The target was a DUF6174 domain-containing protein from Xanthocytophaga.

Target sequence, possibly a single domain: MKPALFIVSLLLLLACSKDESTSAELKANSSRWASKRLVNYTFTQRLNCFCIRGGEKMTVIVQNNQIVDVKDSTGASLPAELQKNYKTIDELFQLIQTTDPKSVALINVTYDDVLGYPKSIYIDKSEQMADEEIGYDSENVSH

Starting minibinder: NSMKQFIMSKLKKMLKRLQQMKEQSEIAKILIDIIKSLIDFLEEDPSDEEKRIVYSIARVIRAIIEIMEQ

Predicted structure:
Amino acid sequence: MKPALFIVSLLLLLACSKDESTSAELKANSSRWASKRLVNYTFTQRLNCFCIRGGEKMTVIVQNNQIVDVKDSTGASLPAELQKNYKTIDELFQLIQTTDPKSVALINVTYDDVLGYPKSIYIDKSEQMADEEIGYDSENVSH
Amino acid sequence: NSMKQFIMSKLKKMLKRLQQMKEQSEIAKILIDIIKSLIDFLEEDPSDEEKRIVYSIARVIRAIIEIMEQ
Repeated sequence: MKPALFIVSLLLLLACSKDESTSAELKANSSRWASKRLVNYTFTQRLNCFCIRGGEKMTVIVQNNQIVDVKDSTGASLPAELQKNYKTIDELFQLIQTTDPKSVALINVTYDDVLGYPKSIYIDKSEQMADEEIGYDSENVSH
Repeated sequence: NSMKQFIMSKLKKMLKRLQQMKEQSEIAKILIDIIKSLIDFLEEDPSDEEKRIVYSIARVIRAIIEIMEQ
């Protein structure tokens, strides 16, 4: 068998399994997070968009699986209308679940190795349209 | 990590917009050079603080481009 044919065959196998690998990764990490049964926790979230307060690390406080406050780095609470832009970890999983990879130009997700929550979500809905990109970075889950 | 992806996507889309202008003003040429330098810098995996600086610069560049286009 020629080496070039083997290399091409291996690349095709990787491409064919990409959607199933992404869905399996989501299922495994969502199950890992759910197994912790955390409904009261605090974590850092950064919303990456050209939007109000975009790019800033915020402290998100979750009680009974609902956001009860979002604070900036000085400890000041954001106005209620801006707090609506932030997501619980379950809502981050829901965002991933409801984003069809074939309907967007790109979706990239990484997960925390211990708790399973999405550490990084990047979505670009269209290569051609500006302002279609959004990212969510999450870290420092404390309970 | 999504911050790098976000900034990189914005910079590349703005670069394409500027390079496709029918008439490239002196400001457009300067912005093209700045964007290329920022892309190169981001490829070297800078610190979180440095990425926030690049994010702010990209936001200003976008505002300048919008002014140039009306």

All structures and binding effects described here were computed, not measured.

Predicted binding after p.Met3Leu and p.Lys10Ile, both in the binder's first helix, was weaker than for the starting sequence, which remained the working design. Leu3 still lay against target Arg46 and Asn48 but no longer reached Gly55. Ile10 kept the lysine's contact with target Phe50 but, being uncharged, gave up its salt bridges to Asp131 and Glu133. Either loss could have contributed.

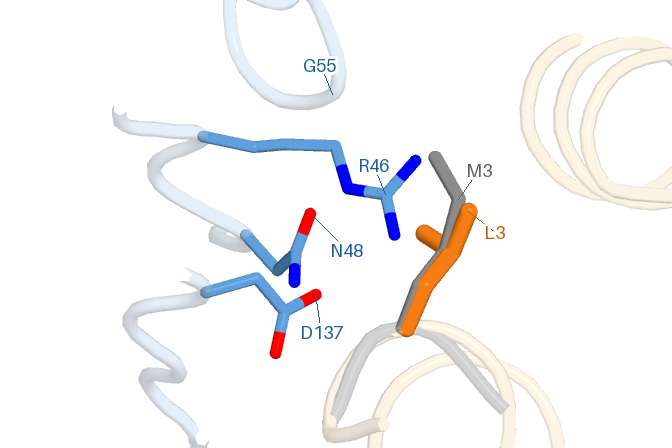
The p.Met3Leu replacement near target Arg46, Asn48, Gly55 and Asp137, with the old side chain gray, the new one orange and target residues blue. The close-ups each come from a single predicted structure, whose polar contacts are dashed; only those that persist from model to model count as bonds in the text.

Against the target, the p.Lys13Asn and p.Tyr55Leu design was predicted to perform worse than the working design. Lys13 had formed salt bridges with target Asp124 and Glu133, whereas the short, neutral asparagine only grazed Ala130. In the binder's third helix, Tyr55 had covered the target loop at Cys49, Phe50, Gly54 and Gly55, hydrogen bonding to its backbone. Leucine reached only Phe50.

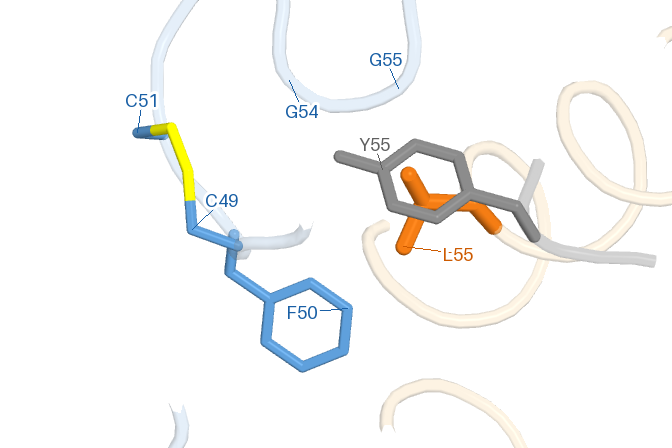
The p.Tyr55Leu replacement beside target Cys49, Phe50, Gly54 and Gly55.

Introducing p.Ser2Tyr and p.Gln5Trp brought a steep decline in predicted binding. The binder could not be placed reliably, so its new contacts were unknown. Ser2 had nestled against the target's strands, hydrogen bonding to Asn48, Ser120, Tyr136 and Asp137, while Gln5 had bonded to target Asn108. Large rings may not have fitted so close to this surface.

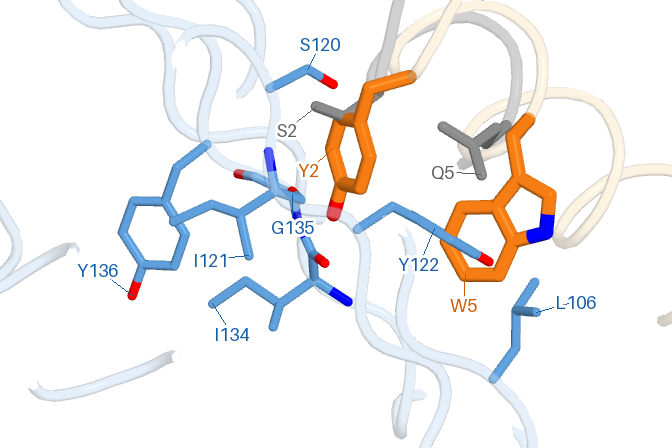
The p.Ser2Tyr and p.Gln5Trp replacements, laid onto the earlier design's pose, near target Leu106, Ser120, Tyr122 and Tyr136.

Modeled next were p.Phe6Tyr and p.Lys10Asn, which appeared to impair binding severely and left the complex uncertain. Phe6 had sat among target Asn48, Cys49, Phe50, Tyr122 and Glu133, where an added hydroxyl might have lacked room or a partner. Asparagine also removed the positive charge that binder position 10 had offered to target Asp131 and Glu133.

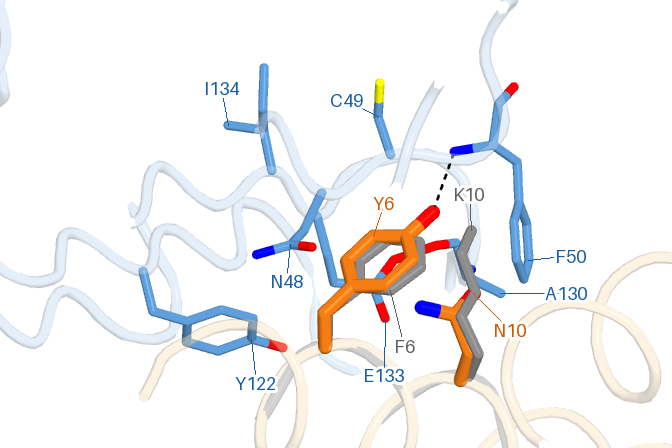
The p.Phe6Tyr and p.Lys10Asn replacements near target Asn48, Phe50, Tyr122 and Glu133.

With p.Asn1Tyr and p.Ser9Arg in place, predicted binding was far weaker than for the working design, and no dependable arrangement emerged. The binder's terminal Asn1 had made little contact, but Ser9 had hydrogen bonded to target Tyr122 and Glu133. Although arginine might seem suited to an acidic neighborhood, it may have been too long for a site filled by serine.

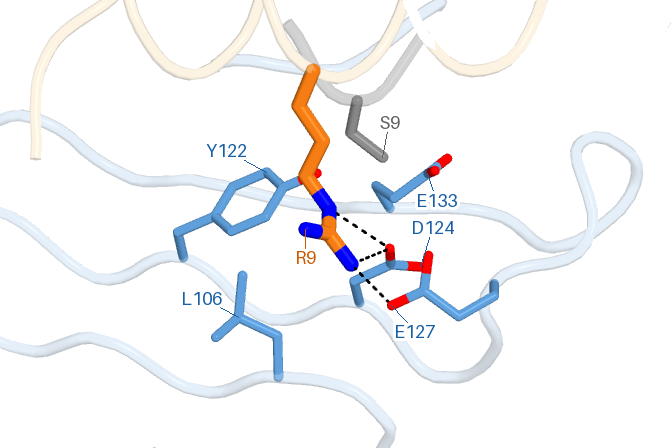
The p.Ser9Arg replacement near target Tyr122, Asp124, Glu127 and Glu133.

Computed binding after p.Phe6His and p.Ser9His was much weaker, with the binder's position unresolved. Histidine offered a smaller, more polar ring where Phe6 had met target Phe50 and Tyr122. At binder position 9 it added bulk where a small hydroxyl had bonded to target Tyr122 and Glu133. Either mismatch could have disrupted the first helix's fit.

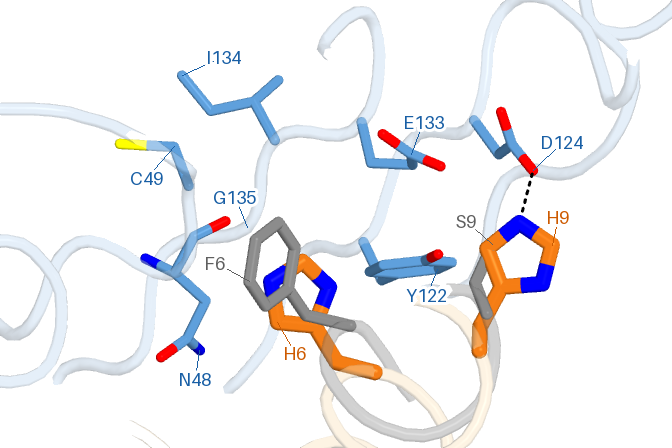
The p.Phe6His and p.Ser9His replacements near target Asn48, Tyr122, Asp124 and Glu133.

The p.Ser9Ile and p.Ala58Val design performed far worse than the working design in prediction and yielded no trustworthy complex. Isoleucine could not supply the side-chain hydrogen bonds of Ser9. Ala58, in the binder's third helix, had only brushed target Phe50. Both new residues branch close to the backbone, which can crowd neighbors and suits a helix less well than alanine.

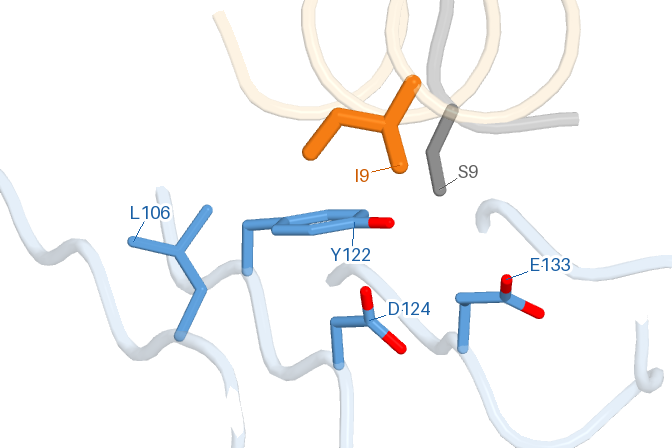
The p.Ser9Ile replacement near target Leu106, Tyr122, Asp124 and Glu133.

Introducing p.Tyr55Asp and p.Ala58His caused a large drop in predicted binding, again without a credible placement. Aspartate put a short, charged group where the tyrosine ring had covered the target loop from Cys49 to Gly55. Histidine enlarged the binder residue next to target Phe50. Lost nonpolar contact and crowding were both plausible causes.

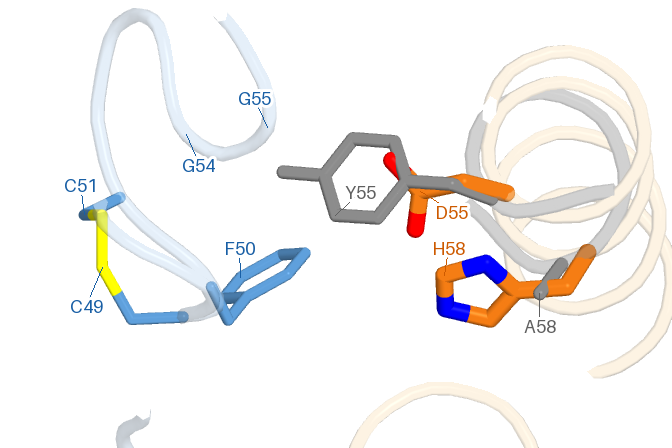
The p.Tyr55Asp and p.Ala58His replacements beside target Cys49, Phe50, Gly54 and Gly55.

In the model, p.Met3Asn and p.Ser9Met appeared to impair binding greatly. Asn3 gained a hydrogen bond to target Asn48 but lost contact with Gly55. Met9 rested against target Tyr122 without the serine's bonds to it and to Glu133. Every larger residue tried at binder position 9 had accompanied a steep decline, suggesting a need for serine, though none was tested alone.

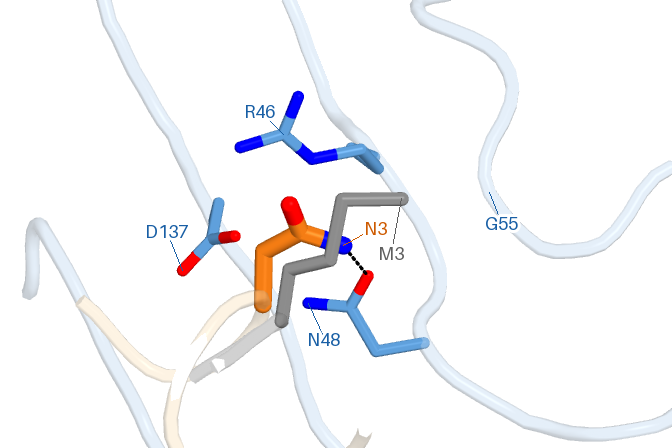
The p.Met3Asn replacement near target Arg46, Asn48, Gly55 and Asp137.

With p.Asn1Ser and p.Tyr55Phe in place, predicted binding was stronger, and both were carried into a new working design. Ser1 remained as peripheral as Asn1. Phe55 stayed against target Phe50, Gly54 and Gly55 while giving up the tyrosine's hydrogen bonds to the loop backbone. Set beside the leucine and aspartate designs, this suggested that the ring mattered more than its hydroxyl, although the contacts did not explain the gain.

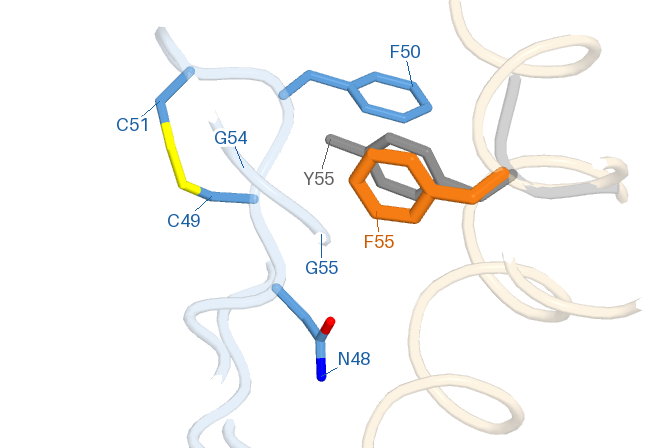
The p.Tyr55Phe replacement beside target Cys49, Phe50, Gly54 and Gly55.

Predicted binding after p.Gln5Asp and p.Arg17Met was weaker than for this new working design. Asp5 preserved the glutamine's contacts with target Asn108 and Tyr122, and binder position 17 had no lasting target contact before or after. Binder Ser2 lost its backbone bond to target Ser120. Both replacements also made the binder more negative, perhaps a drawback near the target's acidic residues.

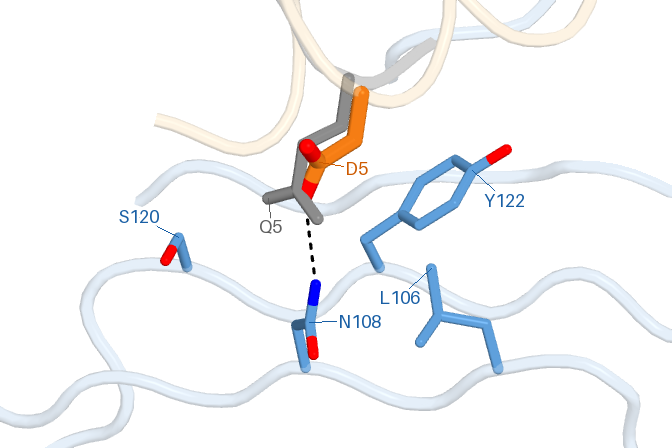
The p.Gln5Asp replacement near target Leu106, Asn108, Ser120 and Tyr122.

Against the target, the p.Met3Phe and p.Arg62Tyr design was predicted to outperform the working design, and both replacements were kept. Phe3 retained the methionine's contacts with target Arg46, Asn48 and Gly55, presenting a broad, rigid ring in place of a flexible chain. In the third helix, Tyr62 stayed against target Phe50 and exchanged the arginine's salt bridge to Asp131 for a hydrogen bond. Either ring may have improved the fit, but their contributions could not be separated.

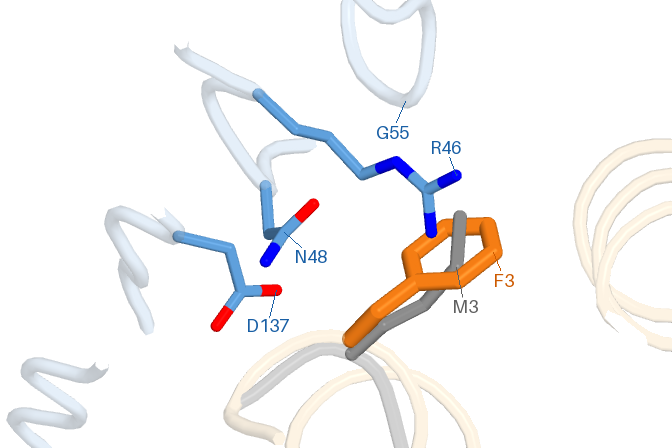
The p.Met3Phe replacement near target Arg46, Asn48, Gly55 and Asp137.

Introducing p.Phe3Val and p.Gln5Asn into the updated working design lowered predicted binding. Like leucine and asparagine before it, Val3 touched target Arg46 and Asn48 but fell short of Gly55, suggesting that reach mattered here. Asn5 stayed against target Tyr122 and gained a backbone hydrogen bond to it. Elsewhere, binder Asp48 switched its salt bridge from target Arg46 to Lys57.

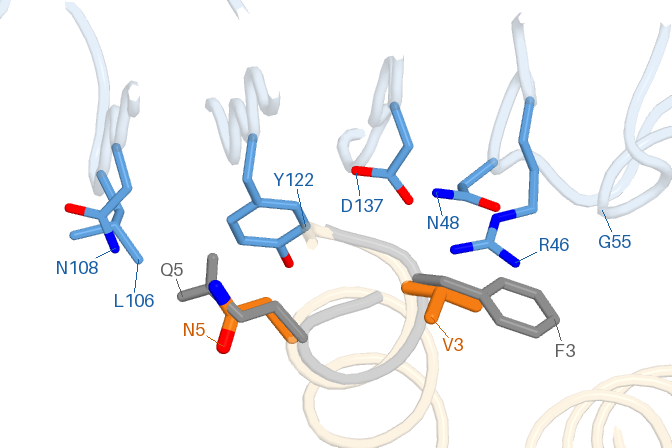
The p.Phe3Val and p.Gln5Asn replacements near target Arg46, Gly55, Asn108 and Tyr122.

When p.Phe6Gln and p.Lys10Ala were modeled, they appeared to weaken binding sharply. Gln6 bonded to the backbone of target Asn48 but lost the ring's contacts with Cys49, Phe50 and Glu133. Ala10 still touched target Phe50 but could not form the salt bridge to Glu133. Binder Ser2 also lost hydrogen bonds, hinting that the disturbance spread along the helix.

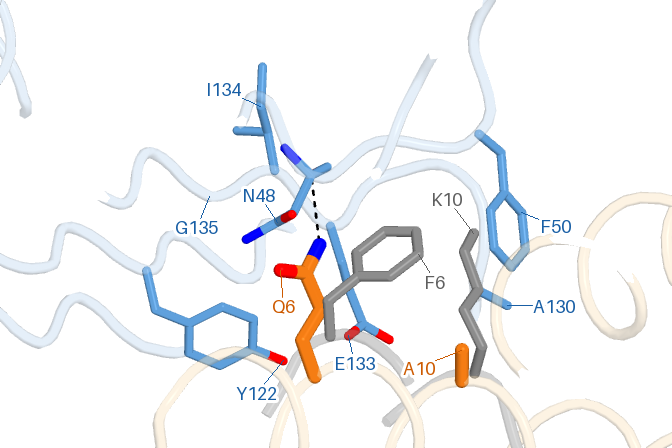
The p.Phe6Gln and p.Lys10Ala replacements near target Asn48, Phe50, Tyr122 and Glu133.

With p.Ser2Ala and p.Lys16Arg in place, predicted binding was about the same, and the working design was retained. Ala2 kept contact with target Tyr122 and a backbone bond to Asp137 but shed the serine's other hydrogen bonds. Arg16 reached the backbone of target Glu127, whereas Lys16 had lacked a stable partner. That gain could have masked a loss at binder position 2.

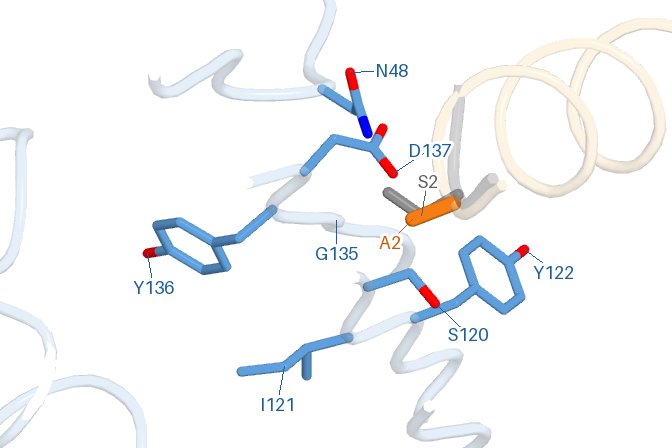
The p.Ser2Ala replacement near target Asn48, Ser120, Tyr122 and Asp137.

Computed binding after p.Ser2Ala and p.Ala28Gly was also essentially unchanged, and neither was adopted. Position 28, in the binder's second helix, made no persistent target contact with either residue, and Ala2 behaved as before. Since alanine was tolerated without Arg16, the serine hydroxyl seemed dispensable despite its many bonds.

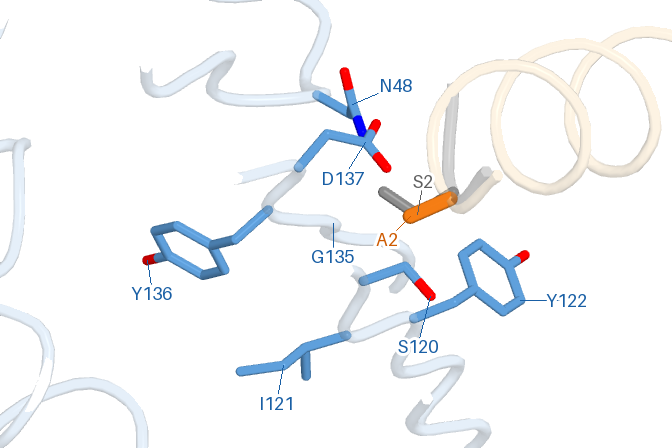
The p.Ser2Ala replacement near target Asn48, Ile121, Tyr136 and Asp137.

The p.Ser2Val and p.Ala58Leu design was predicted to perform far worse than the working design. Val2 made the same contacts as the tolerated alanine, so lost serine bonds were an unlikely explanation. Leu58 pressed against target Phe50, while binder Phe3 and Tyr62 lost hydrogen bonds to target Asp137 and Asp131, respectively. Extra bulk at either site may have displaced the binder, consistent with the earlier enlargements at both positions.

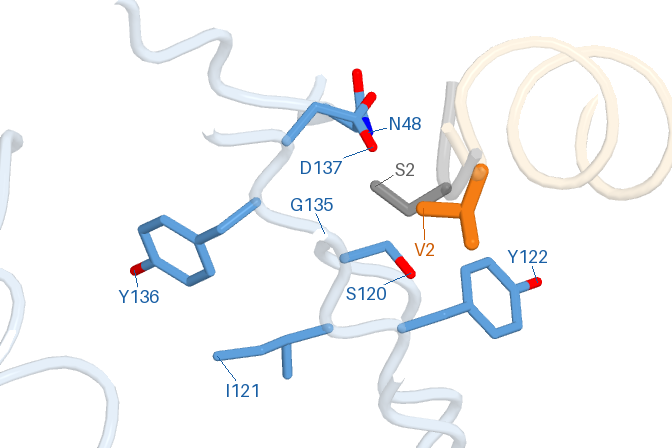
The p.Ser2Val replacement near target Asn48, Ser120, Tyr122 and Asp137.

Introducing p.Phe3Gln and p.Lys10Trp produced a large decline in predicted binding. Gln3 lost contact with target Gly55 and the backbone bond to Asp137. Trp10 lay against target Phe50 and Ala130 but sacrificed the salt bridge to Glu133. Lysine probably suited this site because its hydrocarbon stem met the target's ring while its charged tip met the acid.

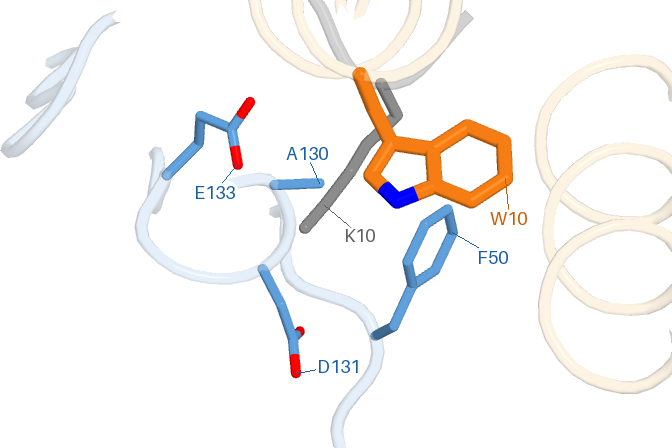
The p.Lys10Trp replacement near target Phe50, Ala130, Asp131 and Glu133.

The best design overall carried p.Asn1Ser, p.Met3Phe, p.Tyr55Phe and p.Arg62Tyr. Its predicted binding was far stronger than that of the starting sequence, and its interface was modeled with confidence.

Final minibinder: SSFKQFIMSKLKKMLKRLQQMKEQSEIAKILIDIIKSLIDFLEEDPSDEEKRIVFSIARVIYAIIEIMEQ

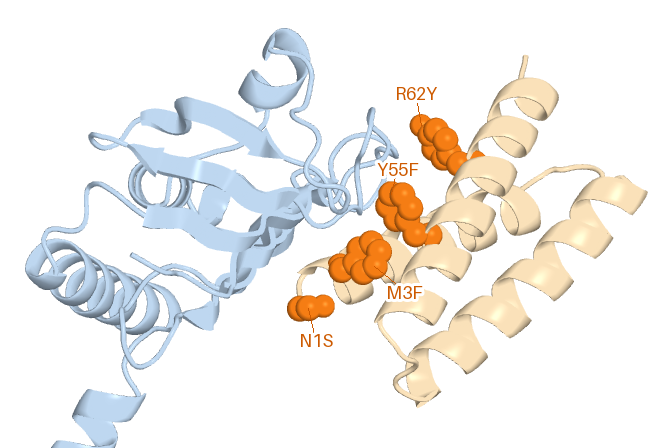
The whole final complex, with the target pale blue, the binder pale orange and side chains that differ from the start as orange spheres.

The predictions favored an interface carried by the binder's first and third helices, although paired replacements left each position's role an inference. In the first helix, they favored serine or alanine at position 2, a phenylalanine at 3 reaching from target Arg46 to Gly55, and glutamine at 5 beside target Tyr122. They also favored phenylalanine at 6 against target Phe50, serine at 9 bonding to target Tyr122 and Glu133, and lysines at 10 and 13 facing the acidic patch around target Glu133.

In the third helix, the favored arrangement put Phe55 and Tyr62 against target Phe50, with a small Ala58 between them. Binder Asp48 paired with target Arg46 and binder Arg59 bonded to the backbone of target Cys51, though neither was varied. The predictions argued against residues larger than serine at binder positions 2 and 9 or than alanine at 58, polar substitutes at 3 and 6, loss of the ring at 55, and removal of the positive charges at 10 and 13.